Q: The target is a gammaproteobacterial protein annotated as containing a putative pyridoxamine 5'-phosphate oxidase domain.

Target sequence: MSEMLSIDRLRAESARFGTSPYLLTQGNDGRPHAVAVSIEWQGDRILTRTGTRSVANADARPLLSLLWPPIEAGGYSLIVDGDGCVIGSGADARISVTPTRGVLHRPDTSAASAARGCGSDCIPLLS

Starting nanobody, numbered sequentially: EVQLVESGGGQVETGGSLRLSCQASGSTSSIRFMAWFRQRPGKEREFVATIDIIDDDTTYGSSVKGRFTISRDNAKSTVYLQMNSLKPEDTAVYYCYADMLKNDSWGQGTQVTVSS

Predicted starting complex, target first:
């Protein structure tokens, strides 16, 4: 259990970032749709309630993401990719997200990053 | 390497209190935050509380908020979990966790048993 990437590590990070990420879904035209949501963990899944467009997108195209901005300037963003499943209907519809990948991401301007030819600092939490 | 040793577990009556300790040793300057998780009998491990080592910001799981308090001793690399108003449903193995960004560490766990 110790040094492996895990859902527990992802939950620990999510708790630190808080409950108000952005939900990213895919429309028919390929345009990303982004809305602020409130989330709740239920077991290994993330539940959120959102508007009809995000629900329709997730129903048609279940690959989606959640994005938490940095807690403080210069910090990491938390990015979770997952599979969405719509539960319920109408105004009571919710999206249940099963995480499949989680990373911490920030731009990286250090000399070490520049030497490796990349402009970002990515730390995997789940893959 | 960071090693974590929990202590303070035991048996307590409903309504009672217990204080868990977790001492970190090794490369402790690399720790970003520490946390407590618990695993109740027959259940998945669940998040209890976390504390940021730099600014002491804390976050709690909904089932323990208002009853449990996470804190730390700046001088000793020790994190505490004060558990008040204990219920039988709090019976679990409690695990200390430390996150060093590129890796993590878990303690071996300490048993807490809350009797009716």

A: Every structure and effect on binding described here is predicted by computation, not measured.

Q: What does T50→D do in the binder's CDR2?

A: It scores far below the starting design, which remains the parent. T50 only grazes the target's R16, and with aspartate there is no reliable pose. An acid near arginine looks attractive, so these contacts do not explain the loss.

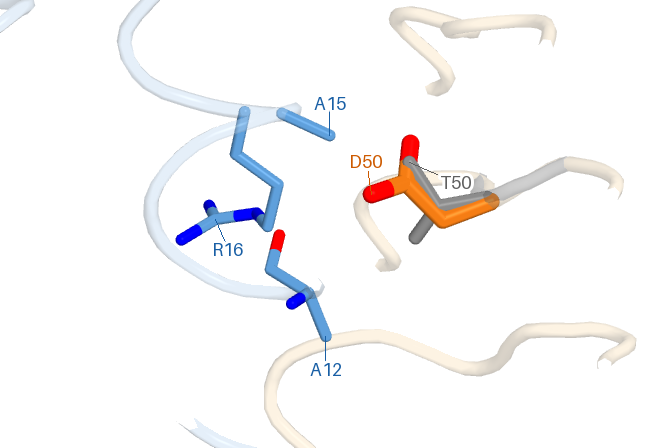
T50→D laid onto the parent's pose, with the old side chain gray, the new one orange and target residues A12, A15 and R16 blue. Dashes in these pictures mark polar contacts in a single prediction; only those that persist from model to model count as bonds in the text.

Q: And K102→D in CDR3?

A: This is predicted to be strongly deleterious. K102 lies against the target's I123, while the variant has no dependable placement. Aspartate both shortens the side chain and reverses its charge, and either could matter.

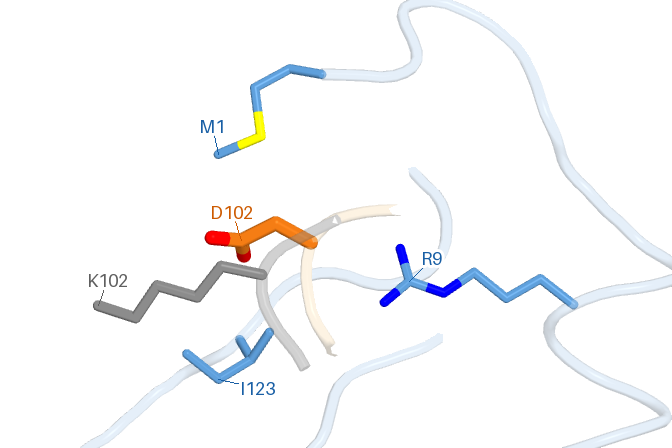
K102→D with target residues R9 and I123.

Q: What about F33→M in CDR1?

A: Predicted binding is severely impaired. F33 rests on A12, E13 and R16 of a target helix, and methionine gives no convincing complex. A flexible chain probably cannot replace the ring's broad, flat surface.

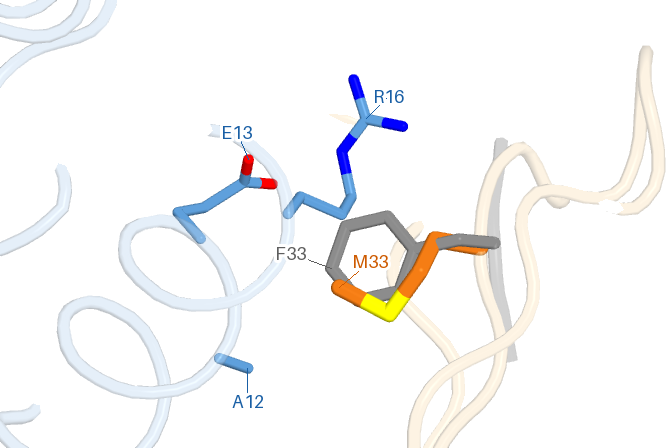
F33→M with target residues A12, E13 and R16.

Q: How does F33→Y + L101→P fare?

A: It scores far below the parent. L101, in CDR3, touches the target's Y76 and I123 and makes a backbone hydrogen bond to R9. The variant's pose is uncertain. Tyrosine keeps the ring at 33, whereas proline constrains the loop, but this pair cannot separate their effects.

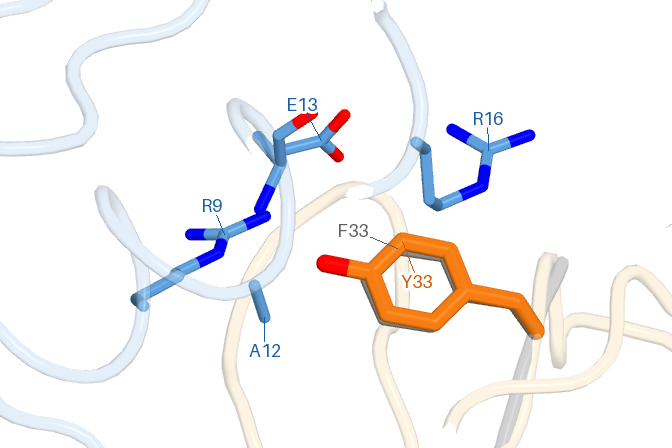
F33→Y laid onto the parent's pose, with target residues R9, A12, E13 and R16.

Q: What happens with D57→R + K102→R?

A: The pair is predicted to improve binding and becomes the parent. In CDR2, D57 has no lasting contact, but R57 hydrogen-bonds to the backbone of the target's R16, despite their like charges. R102 keeps the contact with I123 and adds a salt bridge to D121, and the binder's T50 settles against R16. Either arginine, or both, may be responsible.

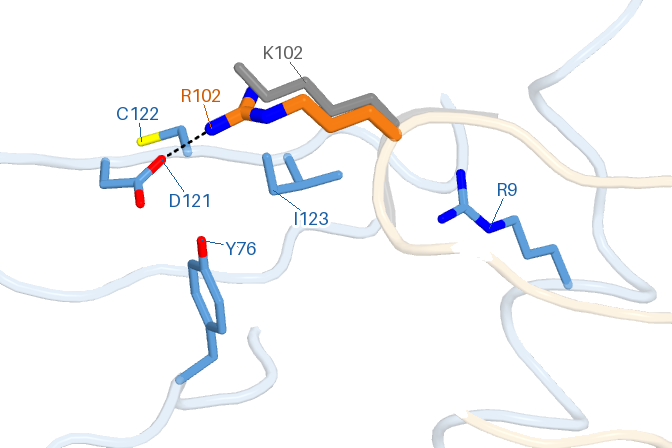
K102→R with target residues R9, Y76, D121 and I123.

Q: What does R57→W + D99→Y do?

A: A large impairment of binding is predicted, with no trustworthy pose. In the parent, R57 bonds to the R16 backbone and D99, in CDR3, forms a salt bridge with the target's R9. Bulky aromatics may suit these polar roles poorly, though neither mutation is isolated.

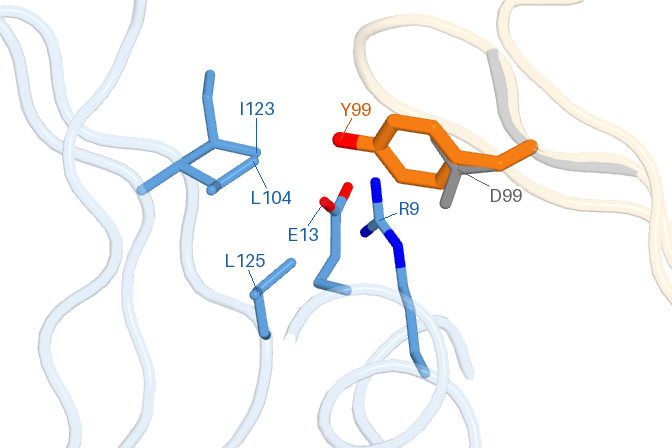
D99→Y laid onto the parent's pose, with target residues R9, E13 and L104.

Q: And D52→P in CDR2?

A: The variant falls far below the parent. D52 forms a salt bridge with the target's R16, while proline makes no stable contact. The binder's T50 also loses R16, although its T59 gains a hydrogen bond to the A15 backbone. The acid probably anchors CDR2, and proline may distort the loop too.

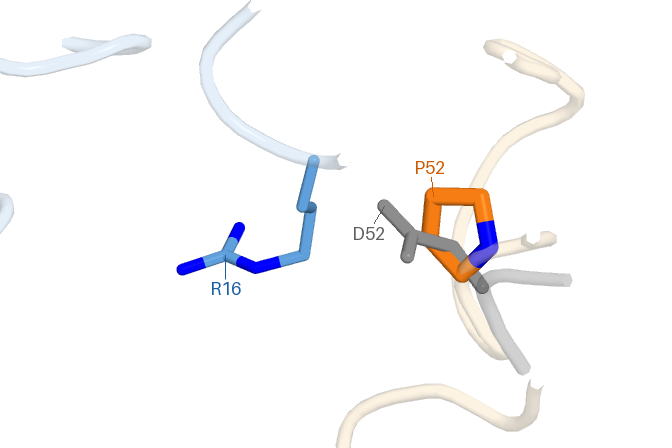
D52→P with target residue R16.

Q: What about F33→V?

A: The prediction is strongly deleterious, and the complex is no longer well defined. Valine is hydrophobic, but presumably too small to cover the target's A12, E13 and R16 as the ring does.

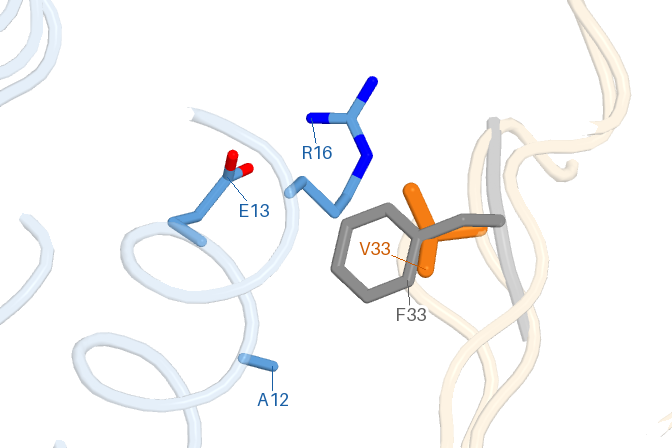
F33→V laid onto the parent's pose, with target residues A12, E13 and R16.

Q: How does I54→S in CDR2 score?

A: Above the parent, so it is carried forward. Neither residue contacts the target consistently, which leaves the gain unexplained by the interface. A small polar side chain may simply suit the loop better.

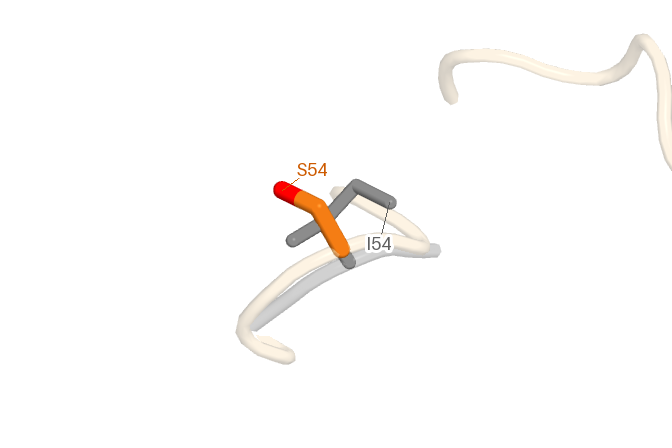
I54→S, with no target residue close enough to be drawn.

Q: What does the binder's D104→V do in CDR3?

A: It is predicted to be beneficial and joins the parent. D104 hydrogen-bonds to the target's S2, whereas valine nestles against M4 and R9. Nonpolar contact with methionine and perhaps the arginine's carbon chain seems worth more than those bonds near the chain's end.

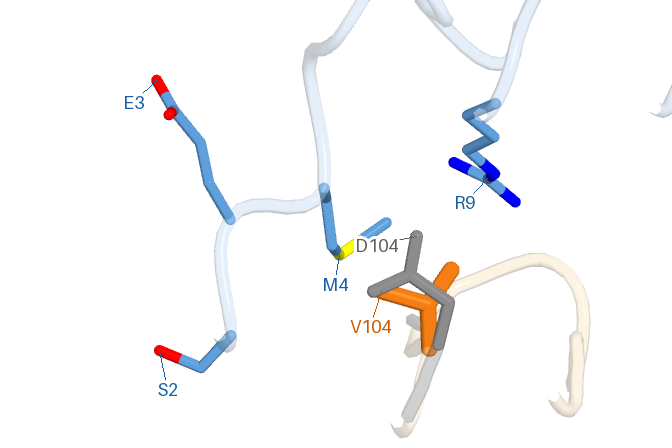
D104→V with target residues S2, M4 and R9.

Q: And Y97→E, at the start of CDR3?

A: It scores well below the parent, a large loss. Y97 only brushes the target's R9 and A12. Glutamate retains a faint touch on A12, and the binder's T50 loses R16. Such light contacts hardly account for the drop, so the ring may support the binder's own structure.

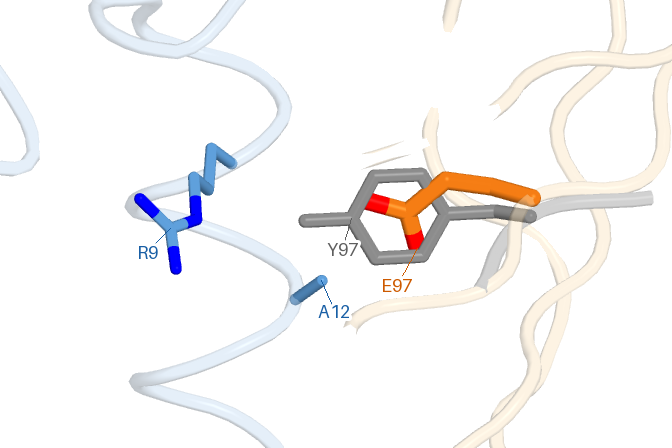
Y97→E with target residues R9 and A12.

Q: What happens with R102→P + N103→S?

A: Together they are predicted to impair binding. P102 gives up the D121 salt bridge and the I123 contact, instead touching the target's M4 and making a backbone hydrogen bond to R9. S103 sits closer against M4 than N103 does. The binder's L101 loses its bond to R9, and its F47 loses A12, suggesting a less favorable seating.

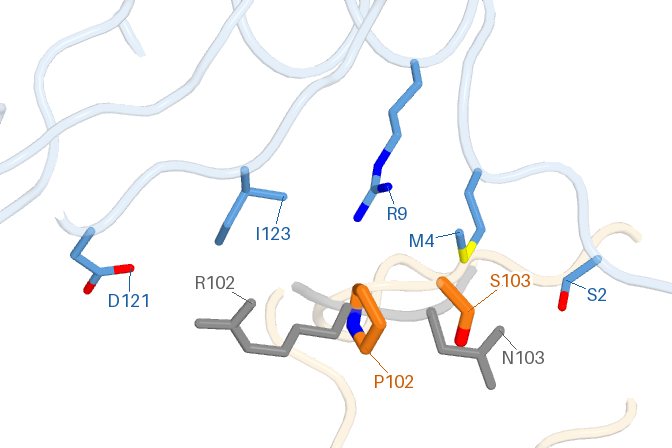
R102→P + N103→S with target residues M4, R9, D121 and I123.

Q: What about R32→P + F33→I in CDR1?

A: This variant scores far below the parent and has no credible pose. It removes both R32's salt bridge to the target's E13 and the ring at 33. That fits the earlier losses with nonaromatic residues at 33, but proline may contribute.

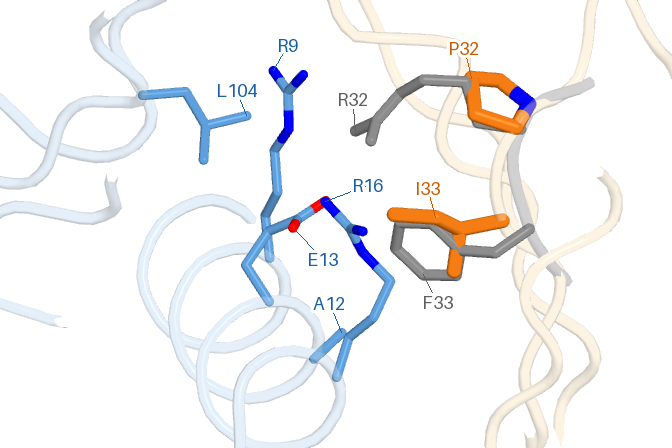
R32→P + F33→I with target residues R9, A12, E13 and R16.

Q: How does F33→Y fare alone?

A: It is predicted to be neutral, and the parent keeps F33. Tyrosine covers the same A12, E13 and R16, supporting the need for an aromatic ring. This casts suspicion on L101→P in the earlier pair, although the parent has since changed.

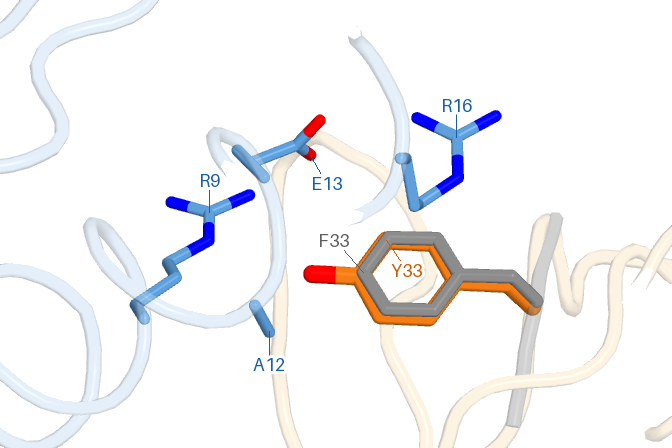
F33→Y with target residues R9, A12, E13 and R16.

Q: And R32→E + L101→F?

A: The combination is predicted to be deleterious. E32 escapes the like-charge proximity to the target's R9 and R16, but loses the E13 salt bridge and finds no regular partner. F101 keeps leucine's contacts and adds the target's L104, while the binder's R102 loses I123. Either mutation could cause the decline.

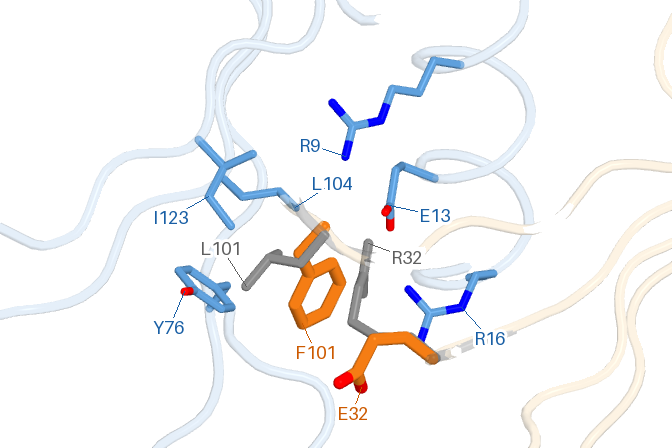
R32→E + L101→F with target residues R9, E13, R16, Y76, L104 and I123.

Q: What does L101→Y do?

A: It scores about level with the parent and is not kept. Tyrosine preserves the backbone bond to R9 and the contacts with Y76 and I123, and reaches the target's L104 without evident benefit. Since a ring fits here, R32→E is the likelier cause of the previous decline.

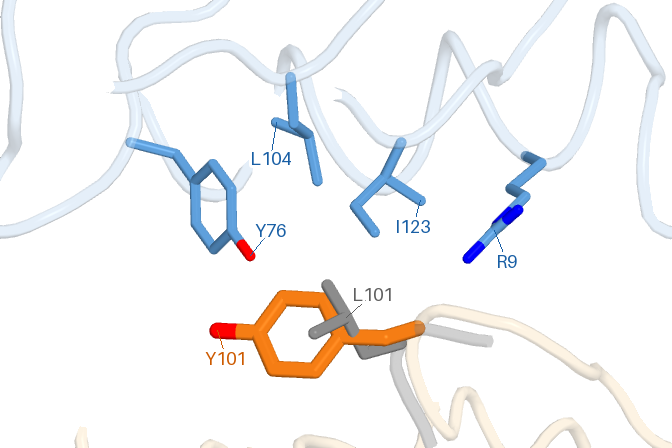
L101→Y with target residues R9, Y76, L104 and I123.

Q: What about N103→S alone?

A: Predicted binding is essentially unchanged, so N103 stays. Both side chains merely skim the target's M4. This points to R102→P as the deleterious member of their earlier pair.

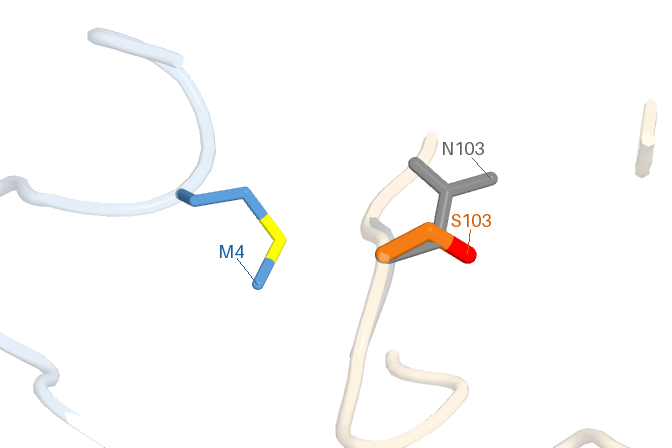
N103→S with target residue M4.

Q: Which design is best overall?

A: The one carrying I54→S + D57→R + K102→R + D104→V. It scores far above the start and has a confidently predicted interface.

Its sequence: EVQLVESGGGQVETGGSLRLSCQASGSTSSIRFMAWFRQRPGKEREFVATIDISDDRTTYGSSVKGRFTISRDNAKSTVYLQMNSLKPEDTAVYYCYADMLRNVSWGQGTQVTVSS

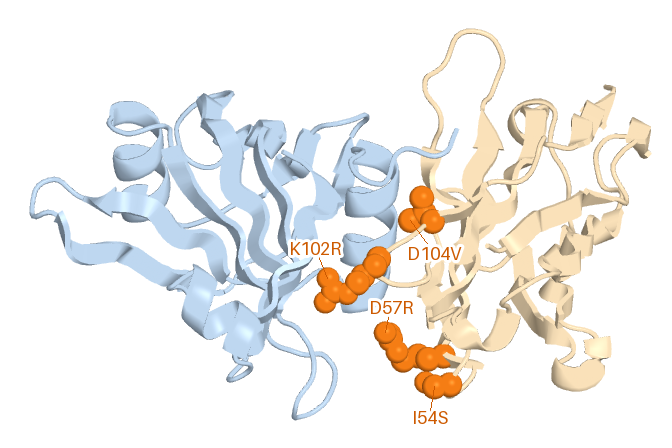
The final complex, with the target pale blue, the binder pale orange and side chains that differ from the start as orange spheres.

Q: What does this target want from a binder?

A: The predictions favor covering the target helix from D8 to R16, with an aromatic ring, phenylalanine or tyrosine, at binder position 33. The framework's F37, F47 and W106 also lie along this helix, though no variant tests them.

Around that core they favor paired charges: the binder's D52 with the target's R16, R32 with E13, D99 with R9 and R102 with D121, plus R57 reaching the R16 backbone. Apart from D52, the evidence for these particular side chains comes from double mutations.

In CDR3 they favor leucine or tyrosine at 101 against the target's Y76 and I123, and valine at 104 against M4 and R9. Y97 is best retained, serine is preferred to isoleucine at 54, and 103 accepts asparagine or serine.

They disfavor nonaromatic residues at 33 and acids at 50, 97 and 102. Proline at 52 is predicted to be strongly deleterious, and it is suspect at 32, 101 and 102.